A glutamate on one helix of the target, a bacterial GTP-binding protein, is ringed by hydrogen bonds from the heavy chain of the starting antibody Fv. Every binding effect below is a prediction, and the structures behind it are computed rather than measured.

Target sequence: MTLEKHDLVHEFPEYRERIHTLKTQDAHFARLFAEYHELDHEIRRVEQELETPSDAVVEQLKQRRVRLKDELYRLLQAA

Starting Fv: VH: EVQLVESGGGLVQPGGSLRLSCAASGFTDSLGWMHWVRQAPGKGLEWVAYISKFSRIPYYADSVKGRFTISADTSKNTAYLQMNSLRAEDTAVYYCARAELLFDPDDEYYFAMDYWGQGTLVTVSS VL: DIQMTQSPSSLSASVGDRVTITCRASQSIGNDLAWYQQKPGKAPKLLIYSASSLHSGVPSRFSGSRSGTDFTLTISSLQPEDFATYYCQQYKDFPYTFGQGTKVEIK

That glutamate is Glu42. Binder residues are marked HC (heavy chain) or LC (light chain) and numbered sequentially along each chain; unmarked residues are the target's. Each mutant is built on and compared with the reference, the best design so far.

## Mutant 1

HC Lys53→Glu/Phe111→Tyr has a strongly unfavorable predicted effect. HC Lys53 normally forms a salt bridge with Glu38, and HC Phe111 packs against Glu38 and His41. The mutant yields no reliable model of the complex. Repulsion from Glu38 is plausible, but the swaps are not separated.

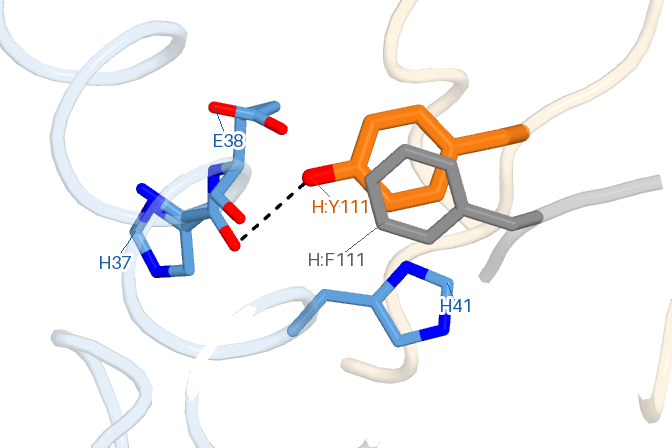
HC Phe111→Tyr beside His37, Glu38 and His41, with the old side chain gray, the new one orange and target residues blue. These views use one predicted model apiece and draw its polar contacts as dashes; the text follows the consensus of the predictions, so the two can differ.

## Mutant 2

Consider LC Phe94→Leu: predicted affinity is raised greatly. The phenylalanine lies against Arg45 and Glu49, while leucine keeps only Glu49. Elsewhere, HC Asp107 meets His20 and HC Leu101 leaves Ala34. These shifts do not readily explain so large a gain. This mutant becomes the reference.

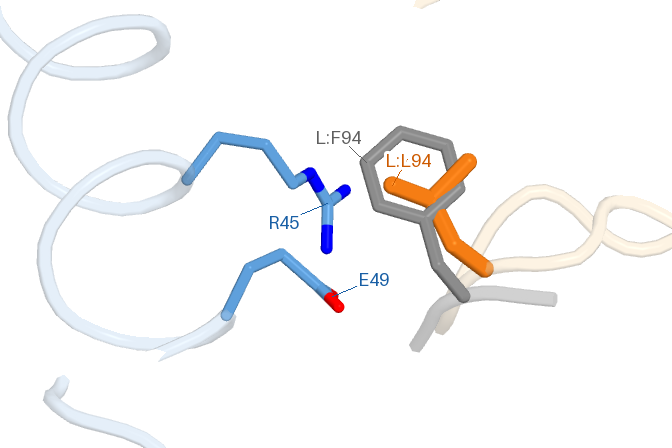
LC Phe94→Leu with Arg45 and Glu49.

## Mutant 3

For HC Phe103→Gln, predicted affinity falls. The CDR-H3 ring rests against Lys23, Phe33 and His37, whereas glutamine offers only a hydrogen bond to Lys23. The loop also loses bonds to Arg16 and His10. A polar contact appears to be a poor substitute for aromatic packing here.

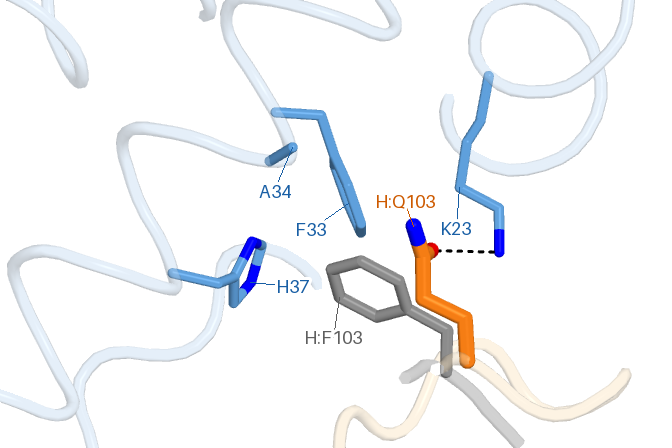
HC Phe103→Gln among Lys23, Phe33, Ala34 and His37.

## Mutant 4

HC Asp106→Val is predicted to be neutral. Both residues hydrogen-bond to Arg16 through the backbone, which probably makes the side chain matter little.

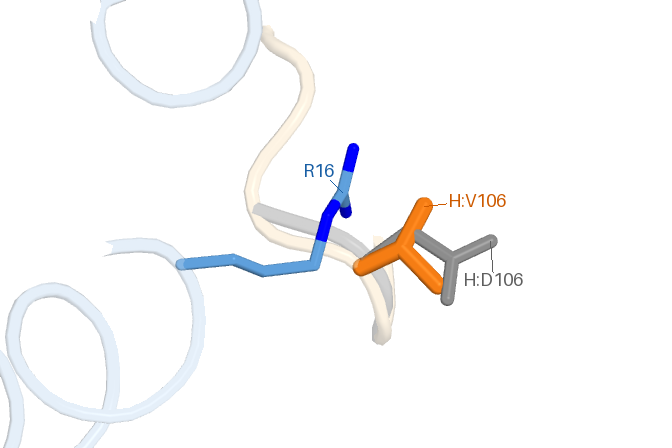
HC Asp106→Val beside Arg16.

## Mutant 5

With HC Ser52→Thr/Ile57→Leu, modeled affinity is lowered. Threonine preserves the bond to Glu42, and leucine adds Val46 to the existing Pro53 contact. However, CDR-H3 lets go of Arg16 and His10. That distant loss may account for the result, though neither swap can be singled out.

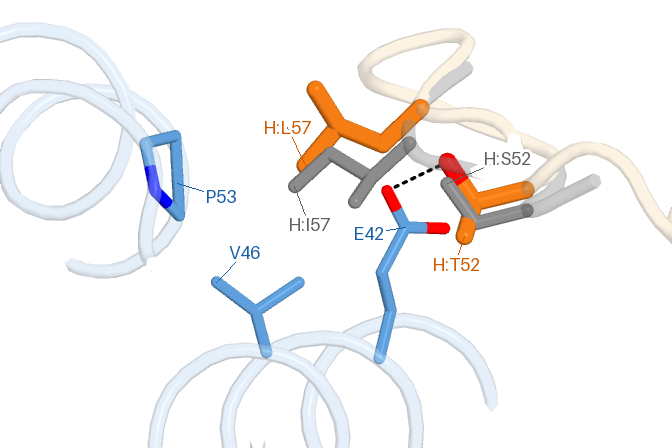
HC Ser52→Thr/Ile57→Leu with Glu42, Val46 and Pro53.

## Mutant 6

For HC Phe103→Tyr/LC Leu94→Phe, predicted affinity stays about level. Tyrosine retains the packing on Lys23, Phe33 and His37, and the restored LC phenylalanine regains Arg45. Since this reverses a strongly favorable swap, the tyrosine may be compensating, but it is not tested alone.

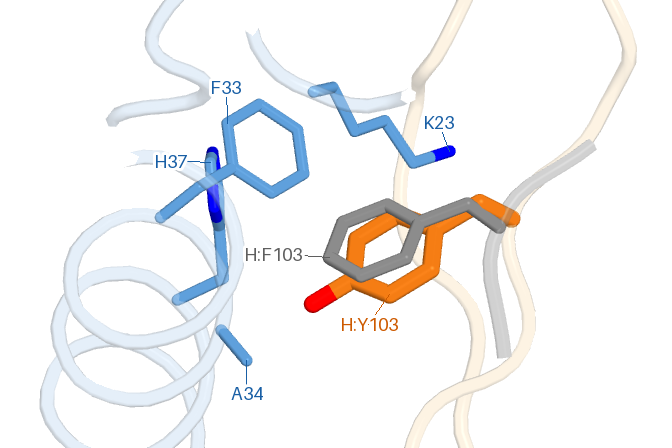
HC Phe103→Tyr among Lys23, Phe33, Ala34 and His37.

## Mutant 7

HC Ser52→Thr/Tyr110→Trp has essentially no predicted effect. Threonine again keeps the hydroxyl bond to Glu42, and either ring at HC 110 only grazes Lys5. Both positions seem to tolerate these conservative replacements, at least together.

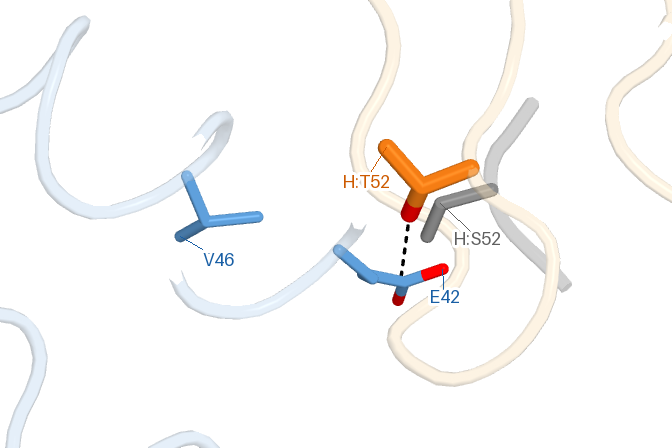
HC Ser52→Thr with Glu42 and Val46.

## Mutant 8

Consider HC Phe54→Leu/Ile57→Leu: computed affinity is raised. HC Leu54 keeps the ring's contacts with Glu38, Leu39 and Glu42, while HC 57 moves from Pro53 to Val46. HC Trp33 now packs on Glu42 and HC Tyr59 on Arg45, although some packing on Glu38 is lost. The leucines may seat CDR-H2 better against the helix. The pair, credited jointly, enters the reference.

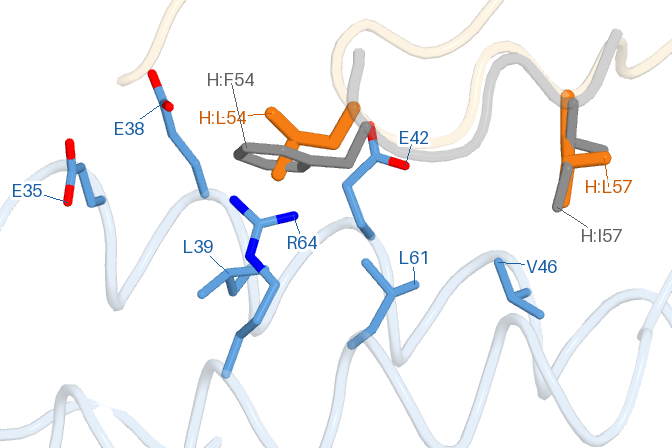
HC Phe54→Leu/Ile57→Leu with target residues including Glu38, Leu39, Glu42 and Val46.

## Mutant 9

For LC Asp32→Asn, predicted affinity falls. The CDR-L1 aspartate forms a salt bridge with Lys5, which asparagine scarcely reaches. As the two side chains are similar in size, the missing charge is the likely cause.

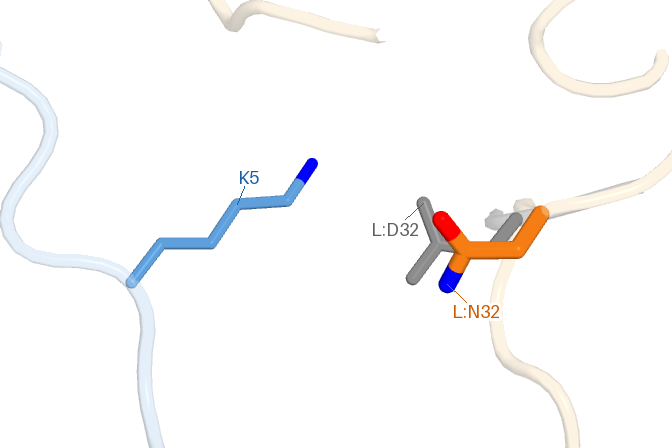
LC Asp32→Asn beside Lys5.

## Mutant 10

HC Lys53→Arg is strongly unfavorable in the prediction. The salt bridge to Glu38 survives, but the backbone bonds from HC 53, 54 and 55 to Glu42 disappear. The bulkier arginine may displace the loop, so positive charge alone seems insufficient.

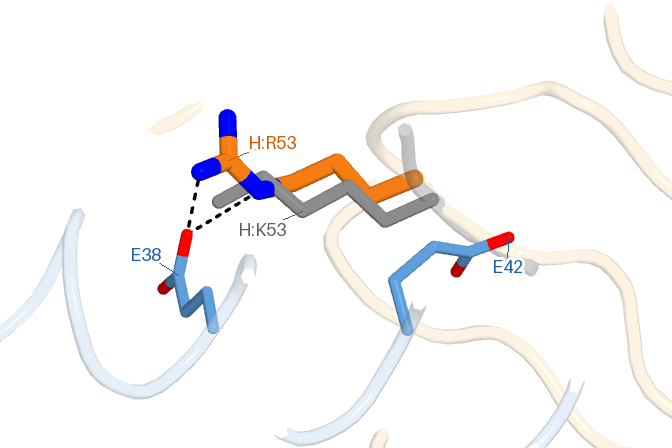
HC Lys53→Arg with Glu38 and Glu42.

## Mutant 11

With LC Ala51→Phe, predicted affinity is lowered. Neither residue makes a lasting contact with the target, so the interface offers no explanation for this CDR-L2 result.

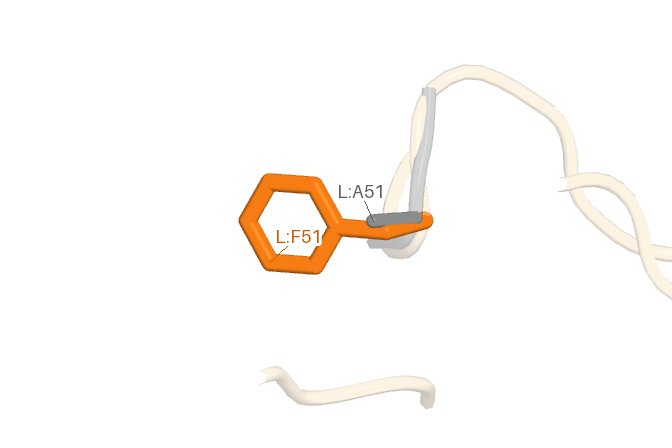
LC Ala51→Phe, with no target residue near enough to draw.

## Mutant 12

For HC Leu57→Tyr, modeled affinity falls. Leucine packs on Val46, whereas tyrosine lies against Glu51, Thr52 and Pro53. CDR-L3 also loses hydrogen bonds to Arg45 and Thr2. The larger ring may shift the binder, costing more than its new contacts return.

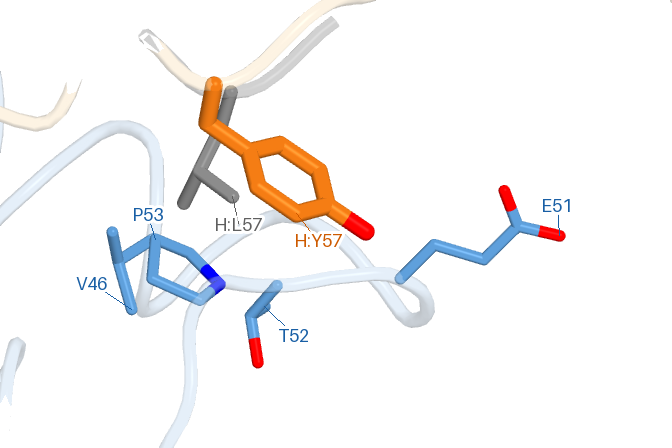
HC Leu57→Tyr with Val46, Glu51, Thr52 and Pro53.

## Mutant 13

HC Leu54→Gly/Asp107→Asn carries a large predicted penalty. Glycine gives up the contacts with Glu38, Leu39 and Glu42, and HC Trp33 also loses Glu42. Asparagine leaves His20 and reduces the Lys23 salt bridge to a hydrogen bond. Separate patches are disturbed, and either could contribute.

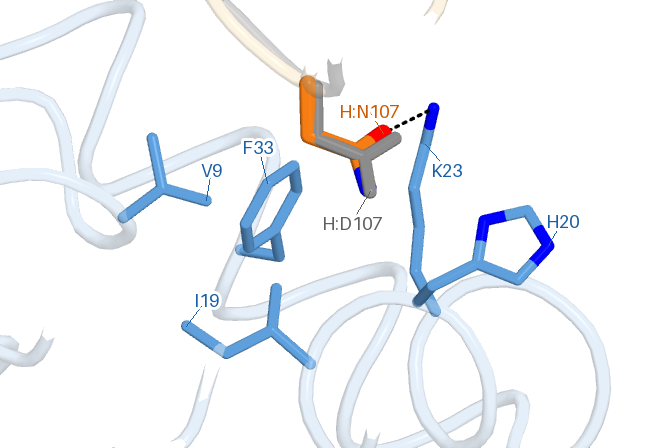
HC Asp107→Asn with Val9, Ile19, His20, Lys23 and Phe33.

## Mutant 14

Consider HC Pro58→Thr: expected affinity is lowered. Neither residue contacts the target steadily, yet Glu42 loses its backbone bond from HC Lys53 and its packing with HC Trp33. The rigid proline may help hold CDR-H2 in shape.

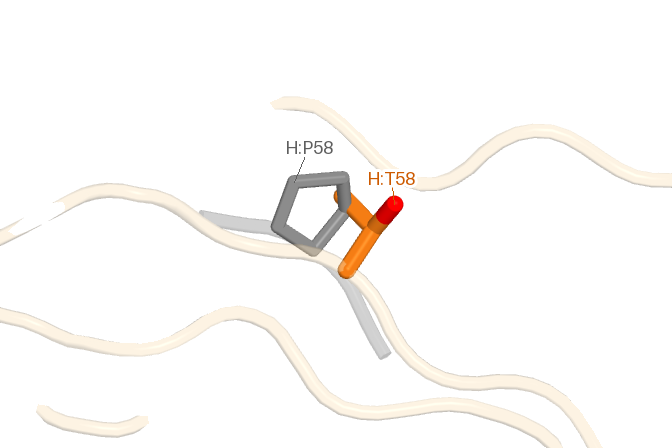
HC Pro58→Thr, with no target residue near enough to draw.

## Mutant 15

For HC Tyr59→Phe/Tyr109→Leu, predicted affinity falls sharply. HC Tyr109 spans Lys5, Asp7, His37, Asp40 and His41, hydrogen-bonding to Asp40 and, through backbone, to Lys5 and Asp7. Leucine retains only His37. HC Phe59 keeps Arg45 but loses Glu49. The loss at HC 109 looks the more serious, though it is not isolated.

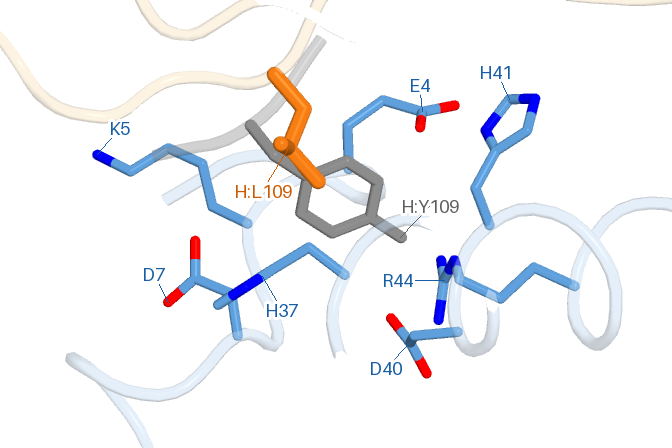
HC Tyr109→Leu with target residues including Lys5, Asp7, His37, Asp40 and His41.

## Mutant 16

LC Tyr91→Asp has a favorable predicted effect. The tyrosine engages Arg45 through a backbone hydrogen bond. Aspartate keeps this and adds a salt bridge, the probable source of the gain. HC Asp29 also no longer sits close to the like-charged Glu38. This mutant becomes the reference.

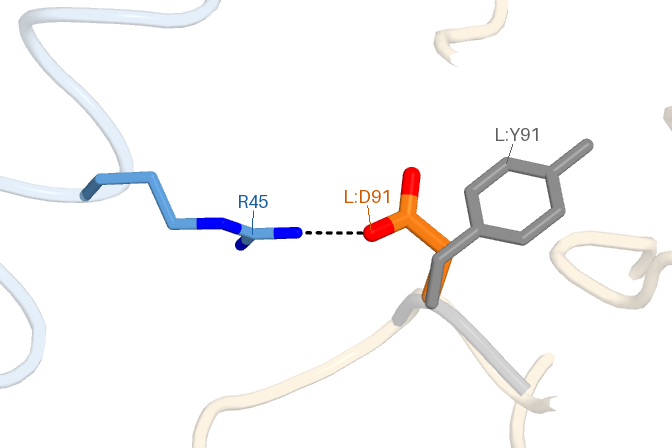
LC Tyr91→Asp beside Arg45.

## Mutant 17

With HC Asp107→Glu/LC Asp93→Glu, predicted affinity is lowered. HC Glu107 keeps His20 and Lys23 and reaches Val9, but LC Glu93 largely loses the packing on Gln48. HC Lys53 and HC Tyr59 also lose bonds to Glu42 and Val46, respectively. The longer side chains may fit less well despite their unchanged charge; their separate effects are unknown.

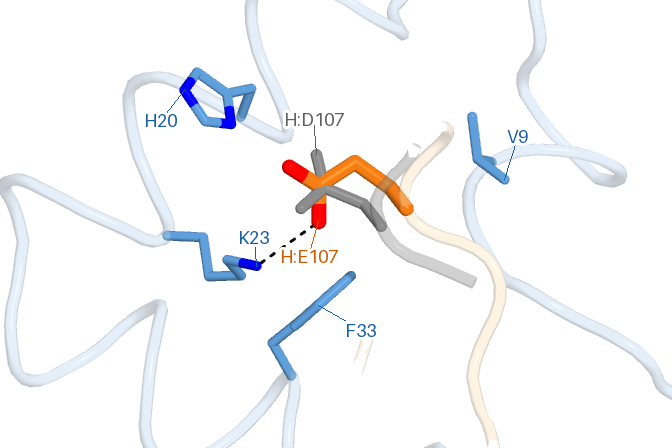
HC Asp107→Glu with Val9, His20, Lys23 and Phe33.

## The best design

Mutant 16 is the best overall, carrying HC Phe54→Leu/Ile57→Leu and LC Tyr91→Asp/Phe94→Leu. Its predicted binding is far stronger than that of the starting Fv, and its interface is modeled with confidence.

Final Fv: VH: EVQLVESGGGLVQPGGSLRLSCAASGFTDSLGWMHWVRQAPGKGLEWVAYISKLSRLPYYADSVKGRFTISADTSKNTAYLQMNSLRAEDTAVYYCARAELLFDPDDEYYFAMDYWGQGTLVTVSS VL: DIQMTQSPSSLSASVGDRVTITCRASQSIGNDLAWYQQKPGKAPKLLIYSASSLHSGVPSRFSGSRSGTDFTLTISSLQPEDFATYYCQQDKDLPYTFGQGTKVEIK

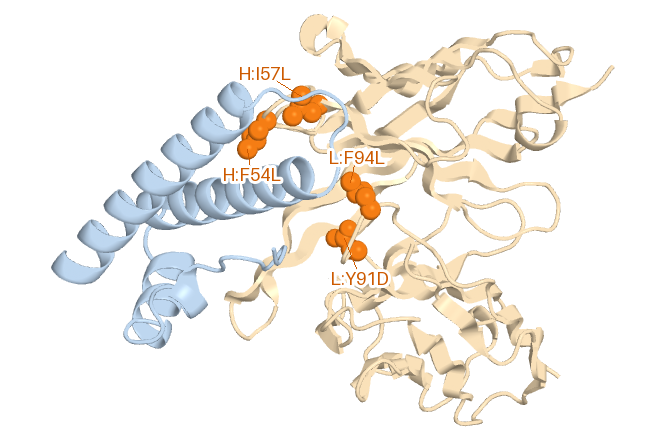
The final complex, with the target pale blue, the binder pale orange and side chains that differ from the start as orange spheres.

## What the target wants

The predictions favor an intact hydrogen-bond network around Glu42, supplied by HC Trp33 and HC 52–55, with lysine at HC 53 pairing with Glu38. They favor leucines together at HC 54 and 57, proline at HC 58, and leucine at LC 94. CDR-H3 appears to need an aromatic ring at HC 103 against Phe33 and His37, and probably tyrosine at HC 109 reaching Asp40. The target's basic residues are best met by aspartates: LC 32 for Lys5, LC 91 for Arg45 and, less certainly, HC 107 for Lys23. HC 106, and probably HC 110, leave room for variation.

The predictions argue against removing these charges or anchoring side chains, and against added bulk at HC 53, HC 57 or LC 51. Even a swap that conserves charge or lies outside the interface is disfavored when it loosens the hold on Glu42.